User: Which surface of the target does this antibody Fv cover? The target is the iron-sulfur cluster assembly protein CyaY from Azotobacter vinelandii.

Target: MSLTEARFHELIDDLQQNVEDVFEDSDLDVDLENSAGVLSVRFENGSQLILSRQEPLRQLWLAARSGGFHFDYDEAGGRWICDASGDSLGELLARVTLEQIGEELEFPEL

Starting Fv: VH: QVTLVESGGGVVQPGRSLRLSCAFSGFSLSTSAVGVGWIRQAPGKGLEWVAHIYWDDDKYYNPALKSRFTISRDNSKNTLYLQMNSLRAEDTAVYFCARIYWSNDFLFDYWGQGTTVTVSS VL: DIQMTQSPSFLSASVGDRVSITCKASQDIKRYVAWYQQKPGKAPKLLIYYASYLQSGVPDRFSGSGSGTDFTLTISSLQPEDFATYYCQQYYSYPWTFGQGTKLEIK

The predicted pose of the binder on its target:
Amino acid sequence: MSLTEARFHELIDDLQQNVEDVFEDSDLDVDLENSAGVLSVRFENGSQLILSRQEPLRQLWLAARSGGFHFDYDEAGGRWICDASGDSLGELLARVTLEQIGEELEFPEL
Amino acid sequence: QVTLVESGGGVVQPGRSLRLSCAFSGFSLSTSAVGVGWIRQAPGKGLEWVAHIYWDDDKYYNPALKSRFTISRDNSKNTLYLQMNSLRAEDTAVYFCARIYWSNDFLFDYWGQGTTVTVSS
Amino acid sequence: DIQMTQSPSFLSASVGDRVSITCKASQDIKRYVAWYQQKPGKAPKLLIYYASYLQSGVPDRFSGSGSGTDFTLTISSLQPEDFATYYCQQYYSYPWTFGQGTKLEIK
Repeated sequence: MSLTEARFHELIDDLQQNVEDVFEDSDLDVDLENSAGVLSVRFENGSQLILSRQEPLRQLWLAARSGGFHFDYDEAGGRWICDASGDSLGELLARVTLEQIGEELEFPEL
Repeated sequence: QVTLVESGGGVVQPGRSLRLSCAFSGFSLSTSAVGVGWIRQAPGKGLEWVAHIYWDDDKYYNPALKSRFTISRDNSKNTLYLQMNSLRAEDTAVYFCARIYWSNDFLFDYWGQGTTVTVSS
Repeated sequence: DIQMTQSPSFLSASVGDRVSITCKASQDIKRYVAWYQQKPGKAPKLLIYYASYLQSGVPDRFSGSGSGTDFTLTISSLQPEDFATYYCQQYYSYPWTFGQGTKLEIK
């Protein structure tokens, strides 16, 4: 089941806002930038996370230290699911944040 | 503006060692979501992935080569290395250095022109 | 290891033709395929990634399609500068592997 264009952008806007809120509510000193629909999270150690939208495939893409991850929205579960591993976006964000800066953060169902 | 230049190739006898260098500019391995790697091409053959390394020193090797080849880098010189030990005739190839970058899904977006390694008795 | 099998190995066509090159993976690799162009004596050039995304600076006459095990690179109107060897590459799992190449010659 494919998303409409409008629904897709609404879902991406919501997930990007949730991710921004998690980092803003943390004690971490991060630089958040959302420009042209791309969210960049830059950590003090110079590493970053990049969340971009890939509209033709209705996907969210996450670029992290160790690679790129591609997510489809699971309407039934209300979450973004990695096409290769089956991990949710929230699980993967928590994992890559721990890997990149050694901090444990909790993400909502994403 | 991104450039990669390989050096260190040459003619060597089987069983010997050789170290290749790749000097790069226009980017730095101190930036996350960047890597550099080696791809080789035997005469008249296709491309073969050798190894790559990311900004945080995380390394990946072709398992057929891992016992003899070591990838490393020197960030202060913007230089990537490939140490090749116990060389064999089948290692004869052009060795390319290439950049991995996040915006094109961590694929090799800029390549050097290669350095030639010939292993013959 | 995942094997990538290209066909045809050799292709001869005229300027203006539509040509297609196929690549078959030995197992499901989702959309994790890239295409490279290599001209004689030069390094490869990235054309397509994630099966269908065009690399910056690549002409839009190039396109990619497919998922799973079967992938296609298409040149919609062949130009003289497209004379080259084309390689597919999977990056679904290590080791990353390339197809054996397709040599495209212009009549």

Advisor: It covers the face of CyaY's β-sheet around Gln48, Ile50, Trp61, Ala63 and His70, reaching helical Leu57 and the loop residues Arg65 and Asp83. All structures and mutation effects here are inferred from computer predictions, not measured. Numbering is sequential along each chain, and the parent is the best design so far.

User: With heavy-chain p.Ser32Asn + p.Phe106His and light-chain p.Tyr50Asn, would the Fv hold CyaY more firmly?

Advisor: No, far less firmly, by prediction, so the parent stays. Light-chain Tyr50 lies against target Leu57, Trp61 and His70 and hydrogen-bonds to Gln59 and Asp83. Heavy-chain Ser32 bonds to the backbone of target Gln48, while Phe106 covers target Ala63, Gly67 and Gly68. The mutant has no reliable pose, and no single mutation can be blamed.

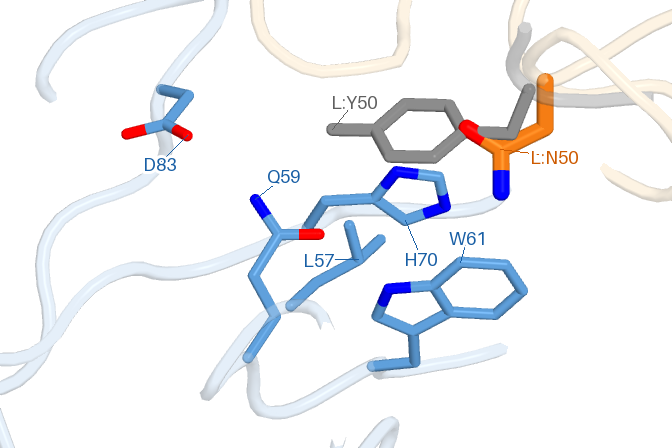
Light-chain p.Tyr50Asn, old side chain gray and new orange, with target Leu57, Gln59, Trp61, His70 and Asp83 in blue. These views use one predicted model apiece and draw its polar contacts as dashes; the discussion ignores those that don't recur across predictions.

User: Would heavy-chain p.Asp56Glu + p.Tyr101Thr + p.Ser103Gly bind more weakly or more strongly?

Advisor: More strongly, the prediction says, and it becomes the parent. The salt bridge to target Arg65 passes from heavy-chain position 56 to Asp58, and light-chain Tyr92 meets target Ala84. None of the new residues touches CyaY steadily, so the benefit may be indirect.

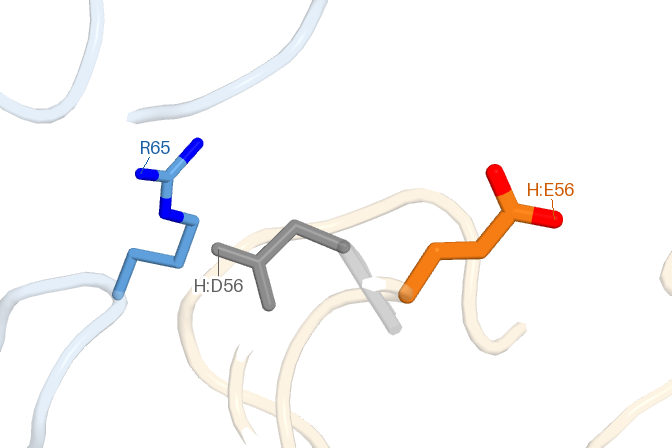
Heavy-chain p.Asp56Glu with target Arg65.

User: Would heavy-chain p.Thr31Asn + p.Asp105His make the complex more or less stable?

Advisor: Much less stable, as modelled, and it is dropped. Heavy-chain Thr31 only grazes the target, whereas Asp105 rests on target Trp61 and hydrogen-bonds to His70. Losing the aspartate is the likelier cause, though there is no dependable pose to inspect.

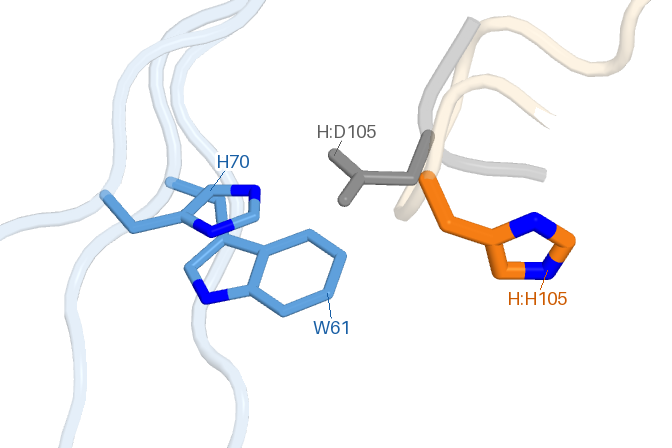
Heavy-chain p.Asp105His with target Trp61 and His70.

User: How does heavy-chain p.Ser32Asp + p.Asp58Asn stack up against the parent?

Advisor: Behind it in predicted binding, so the parent stays. Heavy-chain Asp32 gains a salt bridge to target Arg42, but Asn58 trades the one with target Arg65 for hydrogen bonds. Three of the Fv's aromatic residues also lose contact with target Ala63 or Trp61. The new polar bonds apparently do not repay those losses.

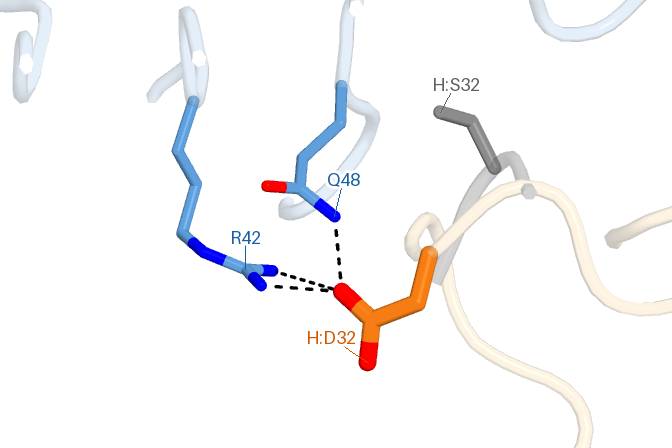
Heavy-chain p.Ser32Asp with target Arg42 and Gln48, the old binder overlaid on the new pose.

User: Is the mutant with heavy-chain p.Thr101Tyr and light-chain p.Tyr94Thr a stronger binder?

Advisor: Yes, it is predicted to be stronger and becomes the parent. Neither position contacts CyaY steadily, before or after. Heavy-chain Trp55 picks up target Ser47 and light-chain Tyr53 reaches target Pro56, while light-chain Tyr92 leaves target Ala84. These shifts do not clearly explain the gain.

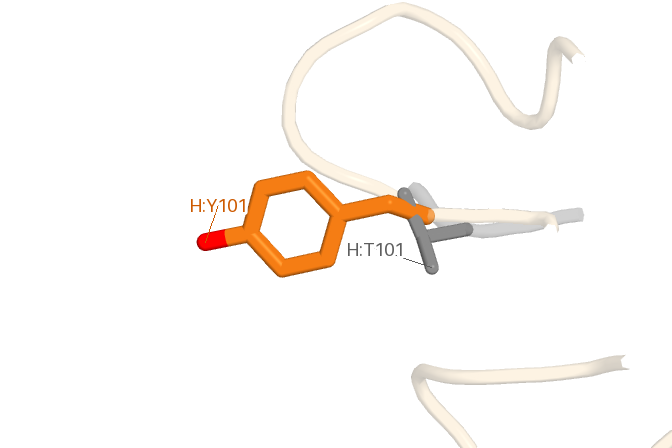
Heavy-chain p.Thr101Tyr, with no target residue close enough to draw.

User: Does heavy-chain p.Asp57Gly + p.Tyr101Thr + p.Gly103Gln strengthen the hold?

Advisor: No, computed binding stays roughly where it is, and the parent is kept. None of these positions has a lasting target contact in either form, which may explain their tolerance. Heavy-chain Ser32 rearranges but still bonds to target Gln48.

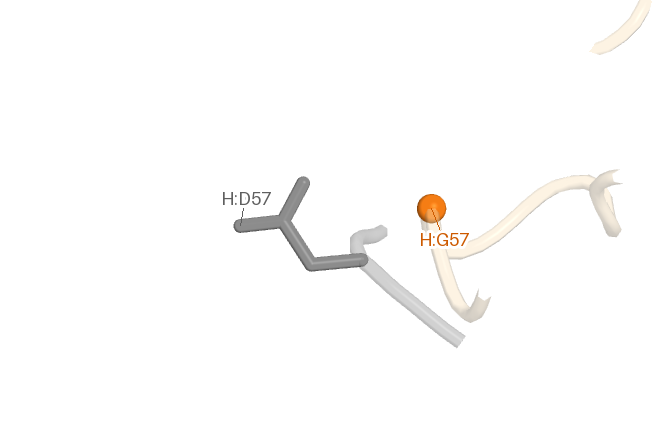
Heavy-chain p.Asp57Gly, with no target residue within drawing range.

User: Would the Fv grip more firmly with heavy-chain p.Ala33Tyr + p.Asp105Leu + p.Phe106Tyr?

Advisor: No, the expected grip is far weaker, and the parent stands. The Fv docks differently: heavy-chain Tyr33 spreads over target Gln48, Ile50 and Ala63 through Arg65. Heavy-chain Leu105 cannot hydrogen-bond to target His70, and Tyr106 sits on target Trp61, away from the glycines. Added bulk and the lost bond could both contribute.

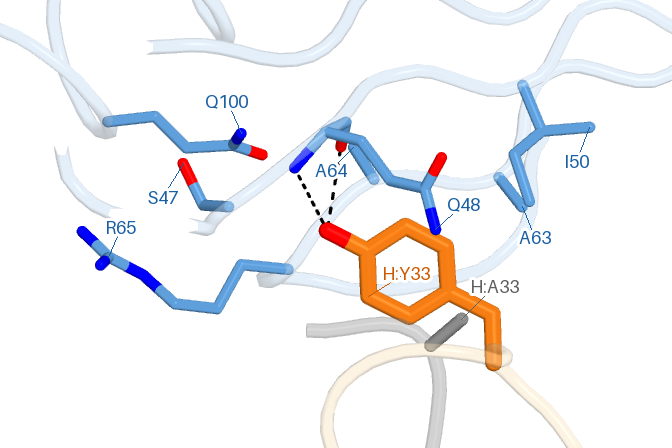
Heavy-chain p.Ala33Tyr with target residues including Gln48, Ile50, Ala63 and Arg65.

User: Would heavy-chain p.Trp55Asp + p.Glu56Trp + p.Phe106Met be weaker or stronger than the parent?

Advisor: Weaker, by prediction, and it is set aside. Heavy-chain Trp55 spans target Asn45, Gly46, Ser47 and Arg65, whereas aspartate only brushes Gly46. Heavy-chain Trp56 recovers some packing but removes the salt bridge that Glu56 makes to target Arg65 in this parent. Heavy-chain Met106 keeps only target Gly67. Flat rings probably cover these shallow patches better.

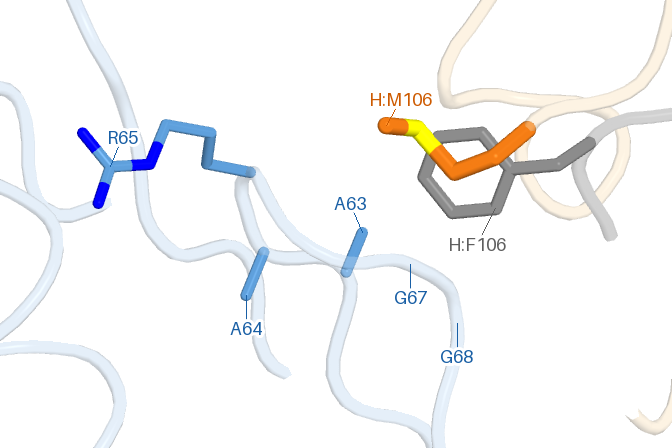
Heavy-chain p.Phe106Met with target Ala63, Ala64, Arg65, Gly67 and Gly68.

User: If heavy-chain p.Gly103Ser and light-chain p.Tyr53Trp go in, is the complex more or less stable?

Advisor: Far less stable in the prediction, so neither is kept. No convincing pose emerges. Light-chain Tyr53 fits against target Gln54, Pro56, Leu57 and Trp61, where a larger ring may lack room. The starting Fv docks with heavy-chain Ser103, so suspicion falls on the tryptophan.

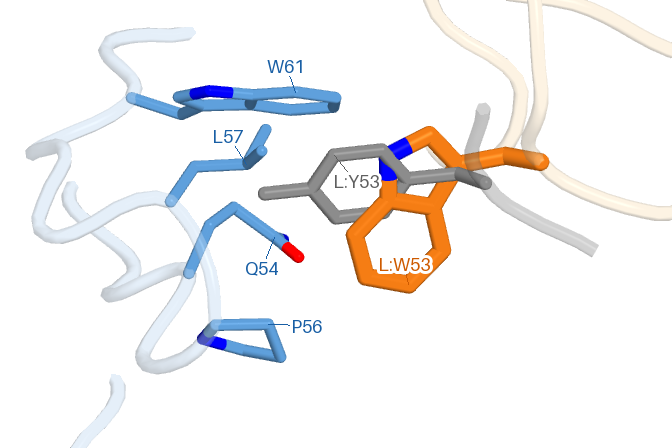
Light-chain p.Tyr53Trp with target Gln54, Pro56, Leu57 and Trp61.

User: Where does heavy-chain p.Ala33Val + p.Tyr101Thr + p.Gly103Ser stand against the parent?

Advisor: Slightly ahead in modelled binding, and it becomes the parent. Heavy-chain Ala33 hardly reaches the sheet, while valine settles against target Ile50 and Ala63. The other two positions still make no steady contact. A small branched hydrophobe plausibly fills a gap, although its effect is not isolated.

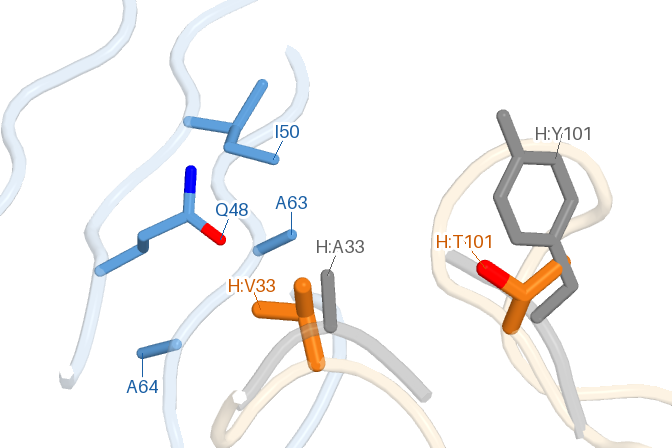
Heavy-chain p.Ala33Val + p.Tyr101Thr with target Gln48, Ile50, Ala63 and Ala64.

User: Does heavy-chain p.Thr31Asp make a stronger binder?

Advisor: Yes, a stronger predicted binder, and it is carried forward. Threonine only skims target Arg42, Gly46 and Gln48, whereas aspartate hydrogen-bonds to Gln48. This lone mutation earns the credit, probably through that bond and perhaps through attraction to nearby Arg42.

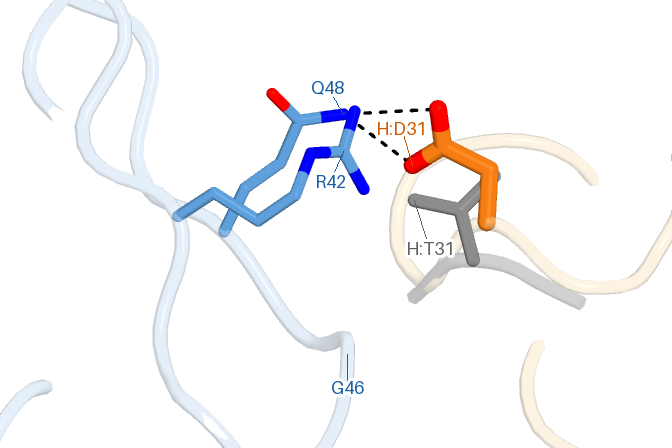
Heavy-chain p.Thr31Asp with target Arg42, Gly46 and Gln48.

User: Do heavy-chain p.Asp105Gln and light-chain p.Tyr53Met tighten the hold?

Advisor: No, predicted binding gets much weaker, and the parent stays. The mutant cannot be placed reliably. It lacks both the carboxylate that bonds to target His70 and the ring lying against target Gln54, Leu57 and Trp61, and either loss could matter.

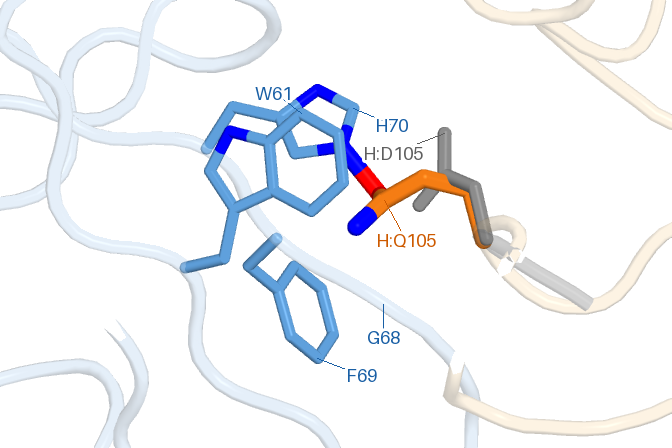
Heavy-chain p.Asp105Gln with target Trp61, Gly68, Phe69 and His70.

User: With heavy-chain p.Asp105Gln alone, would the Fv hold on more firmly?

Advisor: No, far less firmly, as computed, so it is dropped. This mutation alone leaves no trustworthy pose, so the effect of light-chain Met53 remains unknown. Glutamine can hydrogen-bond but is longer and neutral, which suggests that the site beside target Trp61 and His70 needs aspartate's charge, short reach or both. The histidine and leucine mutants fit that reading.

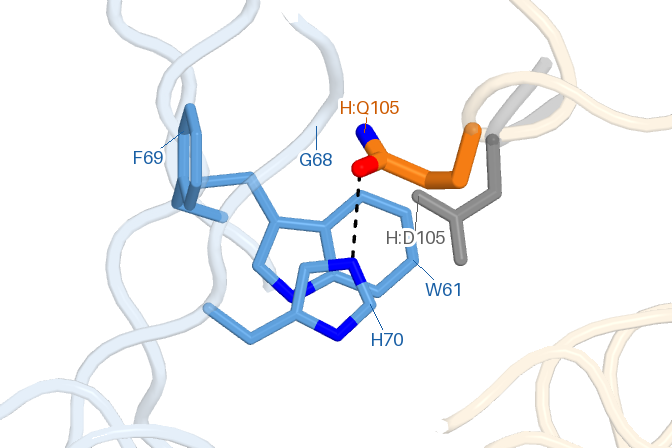
Heavy-chain p.Asp105Gln beside target Trp61, Gly68, Phe69 and His70.

User: Would heavy-chain p.Asp31Thr + p.Trp55Phe + p.Ser103Gln bind more weakly or more strongly?

Advisor: Probably neither: the predictions are roughly equal, and the parent remains. Heavy-chain Thr31 now bonds to target Gln48 too, which may cushion the reversion. Heavy-chain Phe55 only grazes target Asn45 through Ser47, but heavy-chain Ser32 gains target Arg65 and light-chain Tyr53 gains target Pro56, possibly compensating.

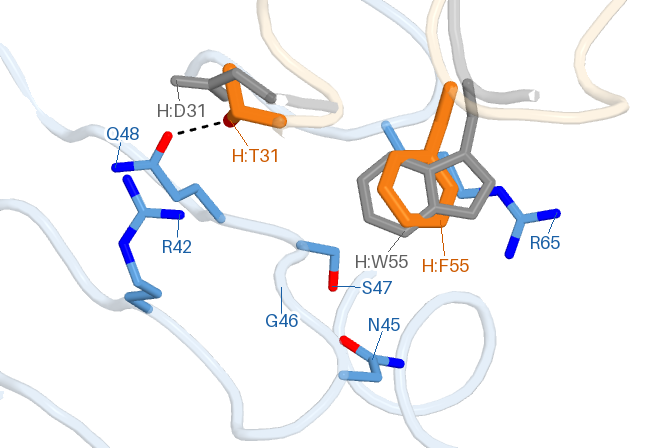
Heavy-chain p.Trp55Phe + p.Asp31Thr with target Arg42, Asn45, Gly46, Ser47, Gln48 and Arg65.

User: Which design is best overall?

Advisor: The one carrying heavy-chain p.Thr31Asp + p.Ala33Val + p.Asp56Glu + p.Tyr101Thr and light-chain p.Tyr94Thr. It is predicted to bind far better than the start, with a confidently modelled interface.

Final Fv: VH: QVTLVESGGGVVQPGRSLRLSCAFSGFSLSDSVVGVGWIRQAPGKGLEWVAHIYWEDDKYYNPALKSRFTISRDNSKNTLYLQMNSLRAEDTAVYFCARITWSNDFLFDYWGQGTTVTVSS VL: DIQMTQSPSFLSASVGDRVSITCKASQDIKRYVAWYQQKPGKAPKLLIYYASYLQSGVPDRFSGSGSGTDFTLTISSLQPEDFATYYCQQYYSTPWTFGQGTKLEIK

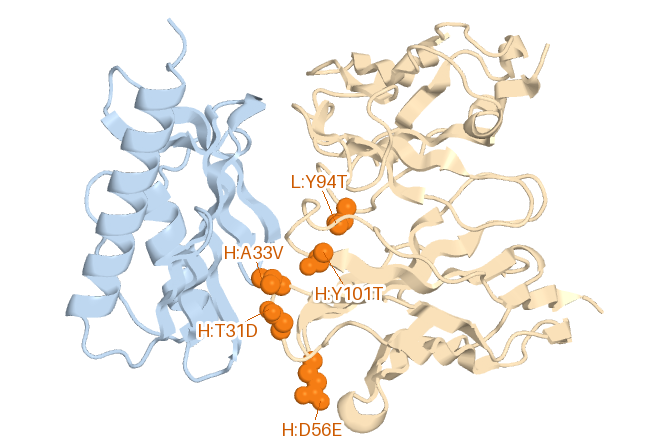
The whole final complex, target pale blue and binder pale orange, with side chains that differ from the start as orange spheres.

User: What does CyaY want from a binder?

Advisor: The predictions favor aspartate at heavy-chain 105, bonded to target His70, amid aromatic rings. Heavy-chain Trp102 and Phe106 cover target Ile50, Ala63 and the adjacent glycines, while light-chain Tyr32, Tyr49, Tyr50 and Tyr53 surround target Leu57, Trp61, His70 and Asp83.

Elsewhere on the heavy chain, they favor hydrogen-bonding partners for target Gln48 at 31 and 32, an acid at 58 for target Arg65 and, more tentatively, a small hydrophobe at 33 and a ring at 55. Heavy-chain 101 and 103 tolerate variation.

Above all, they argue against replacing heavy-chain Asp105. Changing heavy-chain Ser32 or Phe106, changing light-chain Tyr50 or Tyr53, or putting a large ring at heavy-chain 33 also looks risky, though that evidence comes only from combined mutations.